# Edits at a Helical Interface: A Minibinder Against a Spirosoma Response Regulator

The target is a response regulator receiver protein from Spirosoma, a member of a family that bacteria use to pass on signals. Nothing here comes from a binding experiment: the structures and the outcomes alike are computed.

Target sequence: MNTLPLFNSTTLPPLVLVLDDDEDDCFLLTHLVNELFSEQVSLVCTTNQADFLAQVASPEQALALIMLDYHLPLTTAEELICYIRAQADLQPVPVVVWSAQATPQQQQACLVNGASDYLAKQTGLGNLSAQLHQVFTRYILPLSGSSYR

Starting design, a 94-residue minibinder: NELENIEEIKEILEEILEELEENPGDDSIYDELVKSIIEILQKSGTSYAQKLLRMFLRLYNRFKDDDDPFKVLETIIEVVLRRVKKILKKLKKQ

Predicted structure:
Amino acid sequence: MNTLPLFNSTTLPPLVLVLDDDEDDCFLLTHLVNELFSEQVSLVCTTNQADFLAQVASPEQALALIMLDYHLPLTTAEELICYIRAQADLQPVPVVVWSAQATPQQQQACLVNGASDYLAKQTGLGNLSAQLHQVFTRYILPLSGSSYR
Amino acid sequence: NELENIEEIKEILEEILEELEENPGDDSIYDELVKSIIEILQKSGTSYAQKLLRMFLRLYNRFKDDDDPFKVLETIIEVVLRRVKKILKKLKKQ
Repeated sequence: MNTLPLFNSTTLPPLVLVLDDDEDDCFLLTHLVNELFSEQVSLVCTTNQADFLAQVASPEQALALIMLDYHLPLTTAEELICYIRAQADLQPVPVVVWSAQATPQQQQACLVNGASDYLAKQTGLGNLSAQLHQVFTRYILPLSGSSYR
Repeated sequence: NELENIEEIKEILEEILEELEENPGDDSIYDELVKSIIEILQKSGTSYAQKLLRMFLRLYNRFKDDDDPFKVLETIIEVVLRRVKKILKKLKKQ
């Protein structure tokens, strides 16, 4: 009776780690992701580079996606992408840049430096929610067409 | 004290959210609910209450022209409540 069945109902879902210095966007993103994916995804949004780097160094969960705002107060997205791509254990992790500004030049610079995608933040609430659904479905949820029911 | 103030804000926002959910699309209560949110957030004058008010106003202004203003207001209240709960967790730890 007391033998735990294997256990591991405590296994945490895949982690999305975000760096965006806008606290409003962090709370909004956390809400929308919880609404869309609930228990399938865990999201941590950090508002400064130090907290972001601390999460990268000691993740409590399997890191499945990194999202970066392009405009950051102390660094550029390209510099941070280069840092991430230099870490052997982060090589397989997709890196998506998600920014209010979406110029072709910015997009190209991020992709050349190793970003997996570059997306302009949508301005309407429904469009933003749809964008997040598409991004998370593409990069972190199983695409196997779940055989469960 | 600040903990009591933020707990009161949480309770009133949750009541407003329930009223919004119980009266979907009722234009007659919309402006009153927005006014009530602003009033409870202005009441305290504490640093946290001021941050919550500015957050509400920024999100409200950002999405004010969306096609579904009741869903927008519901979402904004839920987002603000997420921050309220984080503040409460911090205050209870000291």

The starting design lays two of its helices, the third and the fourth, against the target, with a short loop between them. The target offers an acidic patch (Asp22, Glu23, Asp24, Asp25), a greasy strip (Phe27, Leu28, Leu125) and, further along, His31 and Glu35.

The binder answers the acids with arginines: Arg58 pairs with the target's Asp24, Arg62 with Asp25 and Arg83 with Glu23. Its Phe63, Val72, Thr75 and Val79 cover the greasy strip. Each mutant below is compared with the reference, the best design so far, which at first is this one.

## 1. Position 63

Phe63 sits in the binder's third helix, against the target's Leu28, Gly124 and Leu125. The edit is phenylalanine 63 to tyrosine. How does it change predicted affinity for the target?

It probably leaves it unchanged, so the reference stays. Tyr63 is modelled against the same three residues, while the binder's Arg58 and Arg83 pick up salt bridges with Asp22 and Asp24. The likely reason is that tyrosine keeps the aromatic ring and adds only a hydroxyl.

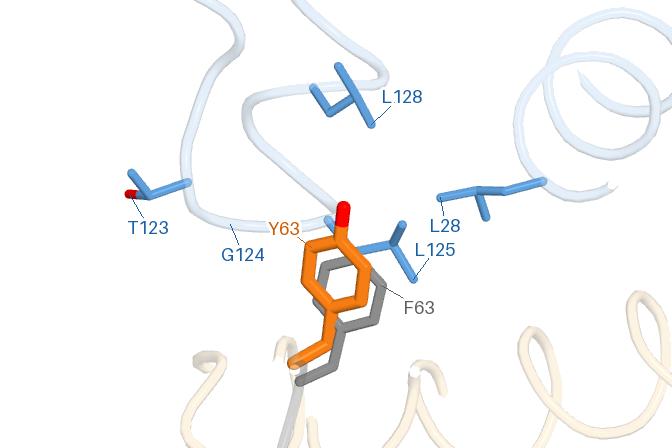
Phenylalanine 63 to tyrosine, with the old side chain in gray, the new one in orange and the target's Leu28, Thr123, Gly124, Leu125 and Leu128 in blue. Dashes in these pictures mark polar contacts in a single prediction; some don't hold up in repeat predictions, and the text doesn't count them.

## 2. Positions 55 and 79

Two edits come together: methionine 55 to arginine in the third helix and valine 79 to isoleucine in the fourth. Met55 rests on the target's Phe27; Val79 touches Phe27, Leu28 and His31. Were the binder to carry both, how would it be expected to fare relative to the reference?

Likely much worse, so the reference is kept. The model finds no reliable placement for this mutant, so there are no new contacts to read. Both edits alter residues that meet Phe27, and the pair can't show which one matters.

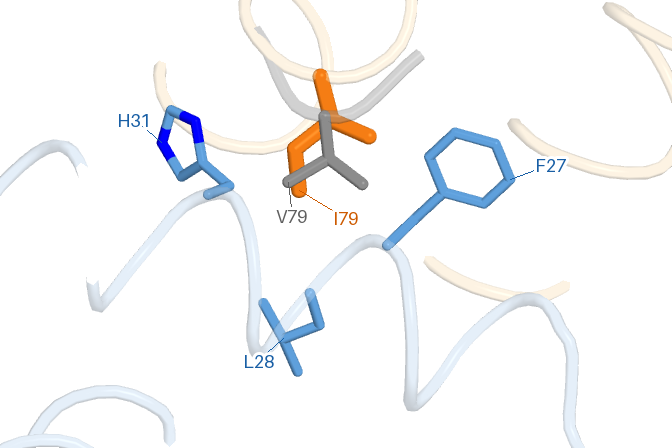
Valine 79 to isoleucine, beside the target's Phe27, Leu28 and His31.

## 3. Positions 62 and 86

This mutant carries arginine 62 to isoleucine and lysine 86 to isoleucine. Arg62, in the third helix, forms a salt bridge with the target's Asp25. Lys86, late in the fourth, lies along Phe27. Is the mutant predicted to be a weaker or stronger partner for the target?

Weaker, it appears, and by a wide margin in the prediction; the reference is unchanged. Ile86 still lies on Phe27, but Ile62 only grazes Thr123. Arg58 and Arg83 gain salt bridges with Asp22 and Asp24, evidently not enough to compensate. Losing the positive charge opposite Asp25 is a plausible cause, though the edits aren't separated.

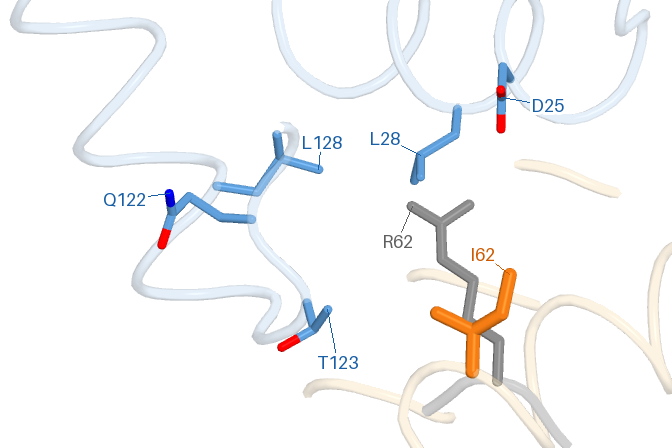
Arginine 62 to isoleucine, near the target's Asp25, Leu28, Gln122, Thr123 and Leu128.

## 4. Positions 62 and 79

Here arginine 62 to asparagine joins valine 79 to isoleucine. In the reference, Arg62 pairs with the target's Asp25, and Val79 nestles among Phe27, Leu28 and His31. Would one expect this mutant to bind the target less well than the reference?

Yes, the predicted binding is far weaker, and the reference stands. No dependable pose emerges, so the contacts can't explain the result directly. Asparagine is neutral and can't replace arginine's charge pairing, which may contribute; the share due to isoleucine 79 is unknown.

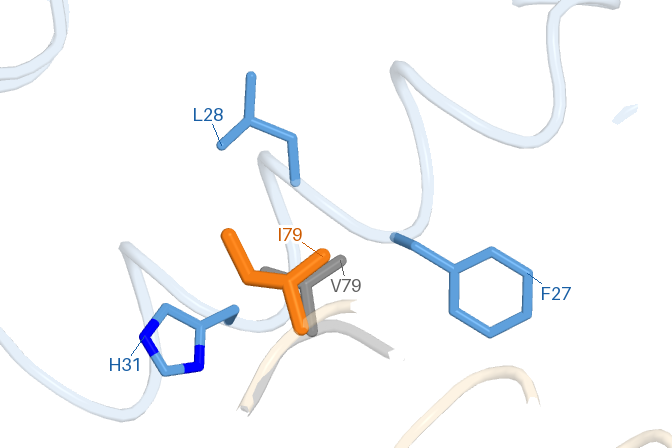
Valine 79 to isoleucine, shown with the target's Phe27, Leu28 and His31.

## 5. Positions 59 and 71

The edits are leucine 59 to lysine and lysine 71 to histidine. Leu59, in the third helix, makes only slight contact with the target's Asp24. Lys71, near the start of the fourth, forms a salt bridge with Glu35. How does this pair change predicted affinity for the target?

It probably lowers it, and greatly. The reference remains as it was. The modelled complex is too uncertain to show new contacts. Histidine carries less positive charge than lysine, so a weakened pairing with Glu35 is one possible factor, but the effect of lysine 59 can't be told apart from it.

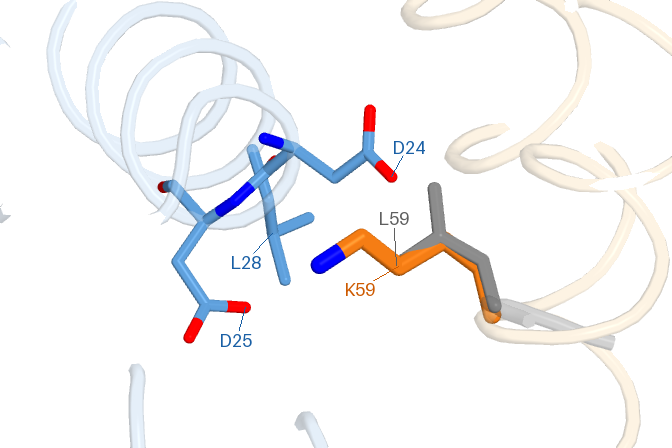
Leucine 59 to lysine, near the target's Asp24, Asp25 and Leu28.

## 6. Positions 58 and 62

Arginine 58 to serine and arginine 62 to tyrosine fall on the same helix, the third. Arg58 pairs with the target's Asp24 and Arg62 with its neighbour Asp25. Were the binder to carry both edits, how would it be expected to fare against the reference?

Likely far worse, so neither edit is carried forward. The prediction doesn't settle on a position for the binder. Together the edits remove two positive charges that face two acids, which is a reasonable explanation for the loss, without showing which arginine counts for more.

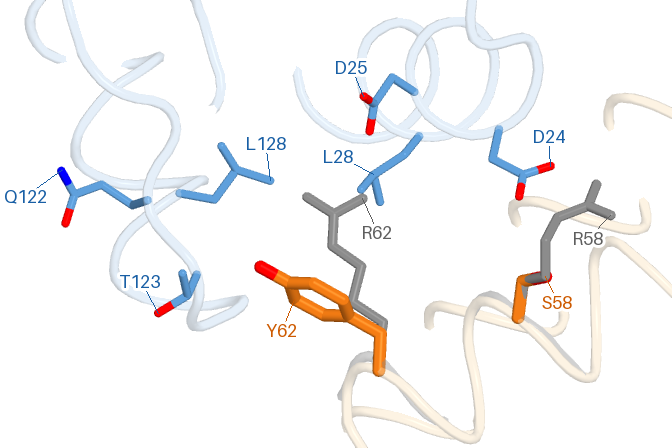
Arginine 58 to serine and arginine 62 to tyrosine, laid onto the earlier design's pose, with the target's Asp24, Asp25, Leu28, Gln122, Thr123 and Leu128.

## 7. Positions 59 and 71 again

The same two positions now take leucine 59 to proline and lysine 71 to methionine. As before, Leu59 only skims the target's Asp24, while Lys71 forms a salt bridge with Glu35. Is this mutant predicted to be a weaker or stronger partner for the target?

Weaker, it appears, and the predicted drop is large; the reference holds. No trustworthy interface is modelled. Proline tends to disrupt a helix, and position 59 lies within one, so damage to the binder's own shape is a likely part of the story. Methionine also gives up the charge facing Glu35.

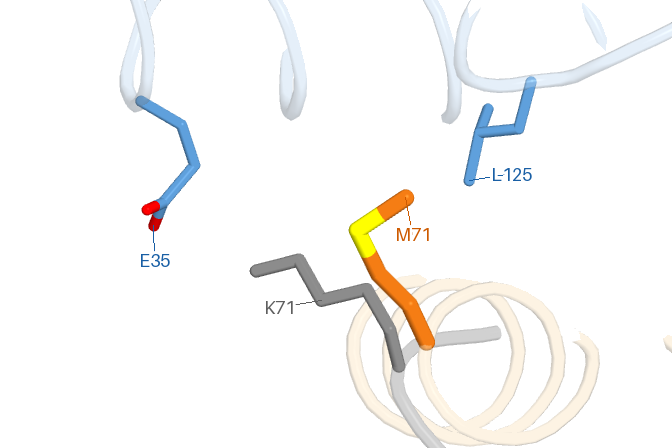
Lysine 71 to methionine, with the target's Glu35 and Leu125.

## 8. Positions 55 and 75

Methionine 55 to asparagine is combined with threonine 75 to valine. Met55 rests on the target's Phe27, and Thr75, in the fourth helix, on Leu125. Would one expect this mutant to bind less well than the reference?

Yes, the predicted binding is much weaker, and the reference doesn't change. The binder's placement is left unresolved. Asparagine is shorter and more polar than methionine, so it probably suits Phe27 less well. Valine is close to threonine in size, and the contacts offer no explanation for any harm from it.

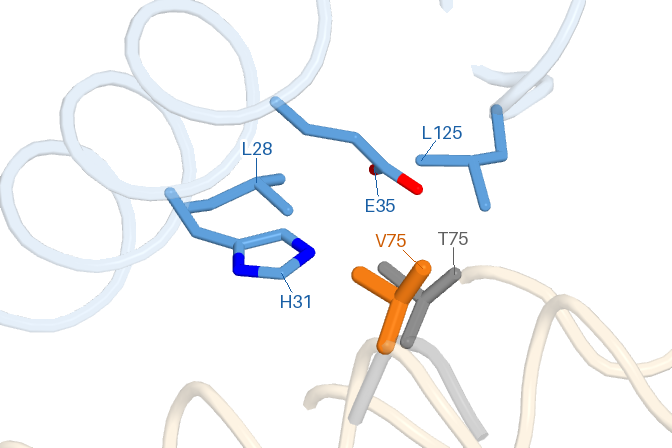
Threonine 75 to valine, with the target's Leu28, His31, Glu35 and Leu125.

## 9. Positions 63 and 79

Phenylalanine 63 to asparagine and valine 79 to alanine both fall on the greasy strip. Phe63 covers the target's Leu28, Gly124 and Leu125; Val79 covers Phe27, Leu28 and His31. How does the pair change predicted affinity for the target?

It probably lowers it sharply, and the reference is retained. Asn63 keeps contact with Leu125 and its side chain hydrogen-bonds to that residue's backbone, while Ala79 reaches only Leu28. Leu59 moves onto Leu28, and Arg58 and Arg83 gain salt bridges with Asp22 and Asp24. The likely reason for the loss is that two smaller side chains bury less greasy surface.

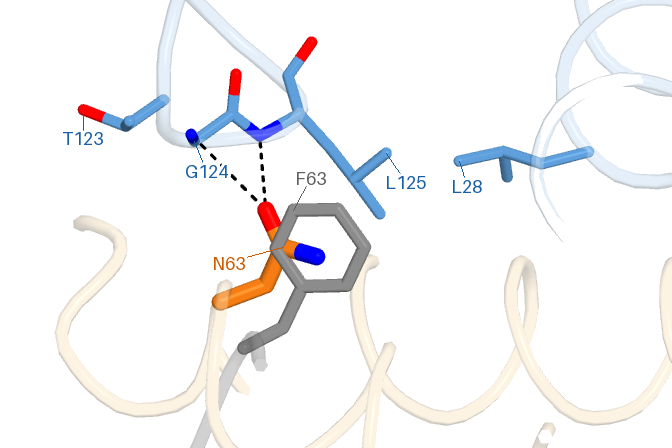
Phenylalanine 63 to asparagine, with the target's Leu28, Thr123, Gly124 and Leu125.

## 10. Positions 58 and 82

The edits are arginine 58 to glutamine and arginine 82 to lysine. Arg58 forms a salt bridge with the target's Asp24; Arg82, in the fourth helix, lies over Phe27 and Thr30. Were the binder to carry both, how would it be expected to fare relative to the reference?

Likely far worse, so the reference stays in place. Gln58 has only a faint contact with Asp24. Lys82 leaves Phe27 and Thr30 and instead packs against and hydrogen-bonds to His31, while Arg83 gains a salt bridge with Asp24. Neutral glutamine can't form the salt bridge arginine did, a probable contributor; the part played by lysine 82 stays open.

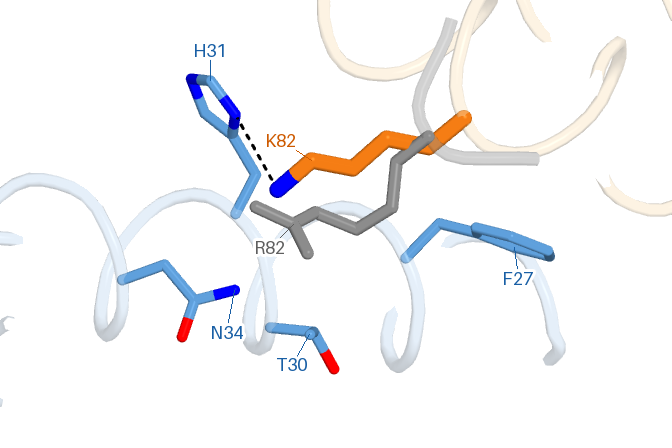
Arginine 82 to lysine, with the target's Phe27, Thr30, His31 and Asn34.

## 11. Position 59

This mutant has a single edit, leucine 59 to phenylalanine. Leu59 has only a marginal contact with the target's Asp24. Is the mutant predicted to be a weaker or stronger partner for the target?

Stronger, it appears: the predicted gain is plain, and this mutant becomes the new reference. Phe59 packs against both Asp24 and Leu28. Nearby, Arg58 now also pairs with Asp22 and Asp25, and the side chain of Asp66 adds a hydrogen bond to the backbone of Gly126. The larger aromatic side chain probably covers more of the target than leucine does.

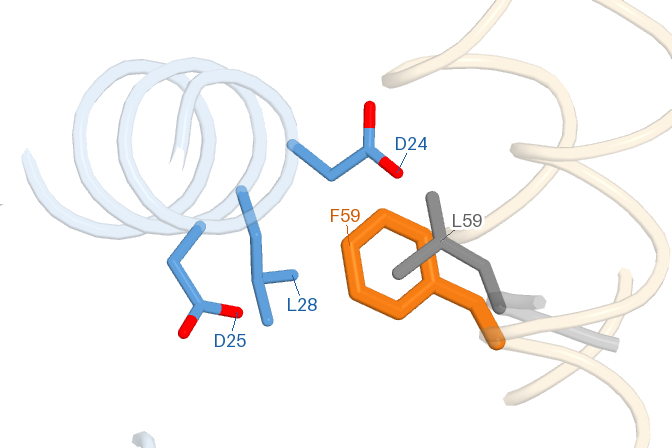
Leucine 59 to phenylalanine, with the target's Asp24, Asp25 and Leu28.

## 12. Positions 58 and 66

On the new reference, arginine 58 to tyrosine comes with aspartate 66 to glutamine. Arg58 now pairs with the target's Asp22, Asp24 and Asp25. Asp66, in the loop between the helices, hydrogen-bonds through its side chain to the backbone of Leu125 and Gly126. Would one expect this mutant to bind less well than the reference?

Yes, the predicted binding is far weaker, so the reference keeps Phe59 and nothing is added. The model gives no firm arrangement to inspect. Tyrosine lacks the positive charge that meets three acids, a likely factor, while the effect of glutamine 66 can't be isolated.

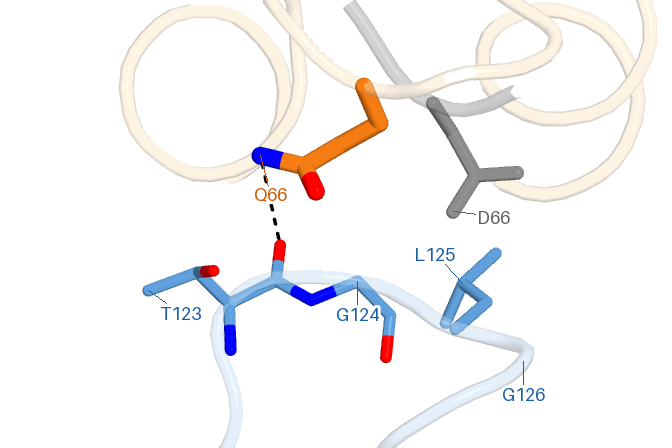
Aspartate 66 to glutamine, with the target's Thr123, Gly124, Leu125 and Gly126.

## 13. Positions 62 and 63

Two neighbours change: arginine 62 to serine and phenylalanine 63 to histidine. Arg62 pairs with the target's Asp25, and Phe63 packs against Leu28, Thr123, Gly124 and Leu125. How does this pair change predicted affinity for the target?

It probably lowers it by a large amount; the reference is untouched. With the pose undetermined, new contacts are unknown. Serine removes a charge, and histidine is more polar than phenylalanine beside two leucines. Either change could hurt, and they aren't tested apart.

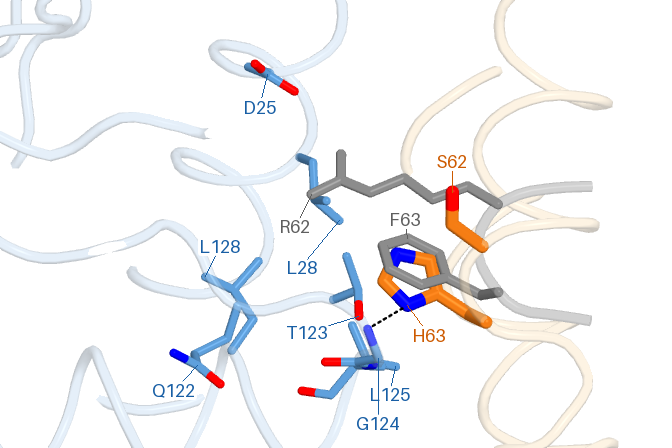
Arginine 62 to serine and phenylalanine 63 to histidine, with the target's Asp25, Leu28, Gln122, Thr123, Gly124, Leu125 and Leu128.

## 14. Positions 55 and 83

Methionine 55 to phenylalanine is paired with arginine 83 to histidine. Met55 touches the target's Asp24 and Phe27. Arg83, in the fourth helix, packs on Glu23 and Phe27 and forms salt bridges with Glu23 and Asp24. Were the binder to carry both, how would it be expected to fare against the reference?

Likely far worse, and the reference stands. Phe55 keeps Asp24 but not Phe27; His83 keeps Phe27 but neither salt bridge. Arg82 also comes away from Phe27 and Thr30. The lost charge pairing is a likely cause, although phenylalanine 55 may share the blame.

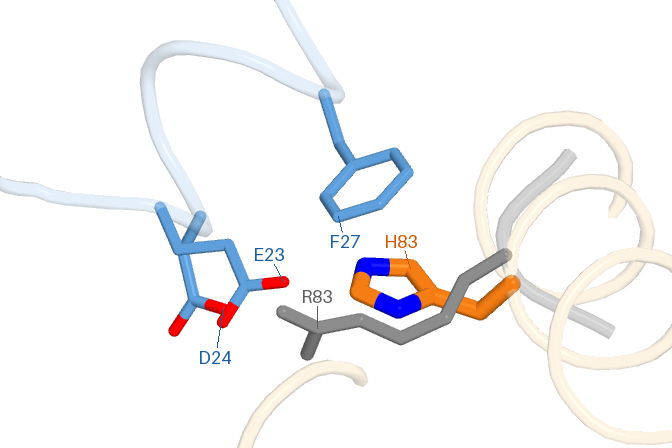
Arginine 83 to histidine, with the target's Glu23, Asp24 and Phe27.

## 15. Position 51

The edit is lysine 51 to arginine, early in the third helix. Lys51 has no steady contact with the target. Is this mutant predicted to be a weaker or stronger partner?

Apparently neither: predicted binding is about the same, and the reference remains. Arg51 makes no lasting contact either. The swap preserves the positive charge at a position outside the modelled interface, so little change is unsurprising.

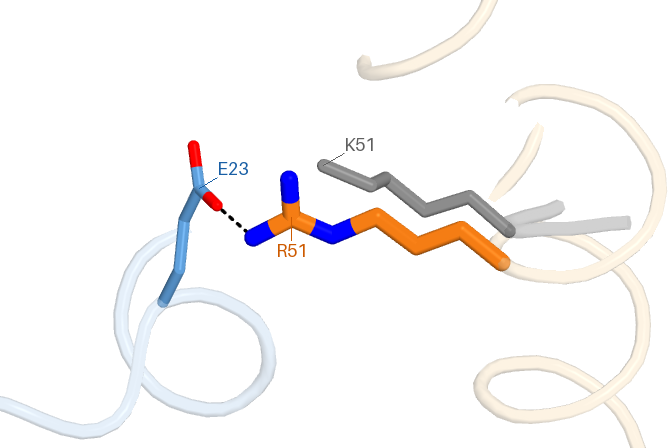
Lysine 51 to arginine, with the target's Glu23.

## 16. Positions 58 and 86

Arginine 58 to lysine joins lysine 86 to tyrosine. Arg58 forms salt bridges with the target's Asp22, Asp24 and Asp25, and Lys86 lies on Phe27. Would one expect this mutant to bind less well than the reference?

No; the predicted binding is better, by a plain margin, and both edits enter the new reference. Lys58 keeps all three salt bridges and packs on Asp24; Tyr86 stays on Phe27. Arg82 gains contact with His31, while Met55 loses Phe27. An aromatic ring may suit Phe27 better than lysine's chain, but the two edits arrive together and the credit can't be divided.

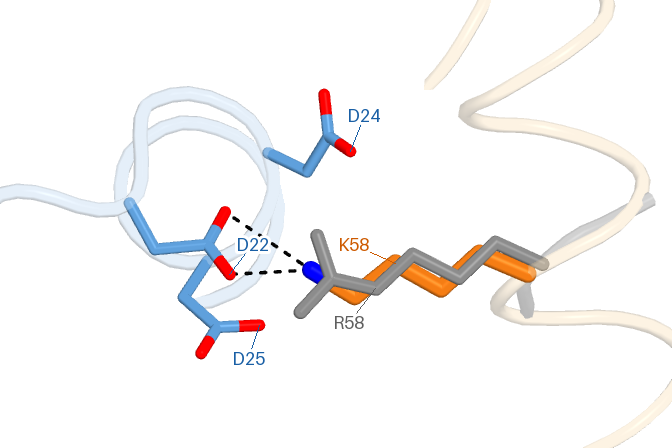
Arginine 58 to lysine, with the target's Asp22, Asp24 and Asp25.

## 17. Position 78

The edit is glutamate 78 to glycine, in the fourth helix. Glu78 packs on and hydrogen-bonds to the target's His31, but it also sits close to Glu35, which has the same negative charge. How does the edit change predicted affinity for the target?

It probably leaves it unchanged, so the reference isn't replaced. Gly78 has only a trace of contact with His31. Perhaps losing the favorable contact and relieving the repulsion roughly cancel.

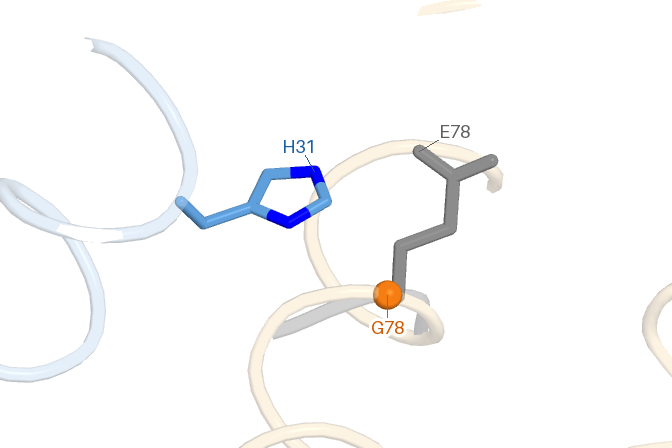
Glutamate 78 to glycine, with the target's His31.

## The final design

The best design overall is the mutant from section 16, carrying leucine 59 to phenylalanine, arginine 58 to lysine and lysine 86 to tyrosine. It is predicted to bind far better than the starting design, with a clearly resolved modelled interface.

Final design: NELENIEEIKEILEEILEELEENPGDDSIYDELVKSIIEILQKSGTSYAQKLLRMFLKFYNRFKDDDDPFKVLETIIEVVLRRVKYILKKLKKQ

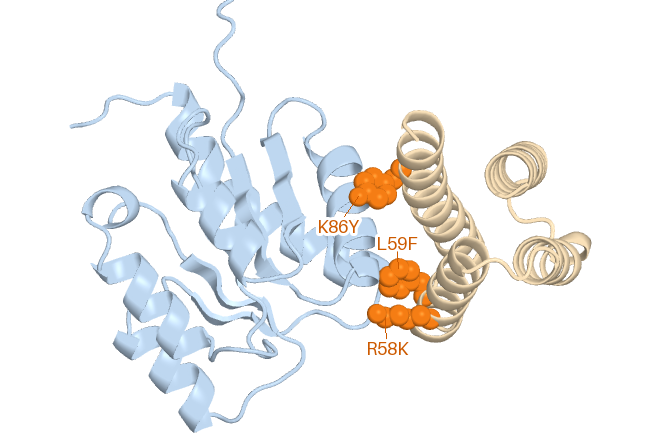
The whole final complex, with the target in pale blue, the binder in pale orange and the side chains that differ from the start as orange spheres.

## What this target wants from a binder

The predictions favor positive charge facing the acidic patch. At 58, arginine and lysine both serve, while serine, glutamine and tyrosine all appear in mutants predicted to be much worse. Arginine at 62, facing Asp25, and at 83, facing Glu23 and Asp24, looks similarly valuable. Every replacement tried at these two positions fares badly in the predictions, though always alongside a second edit.

The greasy strip favors snug, mostly nonpolar side chains. Phenylalanine at 59 is the clearest lesson, since it improves the prediction alone. Position 63 accepts phenylalanine or tyrosine; asparagine and histidine occur only in poor pairs. Tyrosine at 86 is a sound choice against Phe27, but its own share of the gain is unproven. Methionine 55, Thr75 and Val79 are best left alone for now: their substitutes all sit in failing pairs, so the evidence is suggestive only. The same caution covers Arg82, Asp66 in the loop and Lys71 near Glu35. Val72, which packs on Leu125, is never varied.

Positions 51 and 78 look tolerant of the single edits tried. What the predictions advise against is stripping charge from the arginines that face the acids, shrinking the side chains over Leu28 and Leu125, and placing proline within the third helix, with the reminder that each of these warnings rests on paired edits.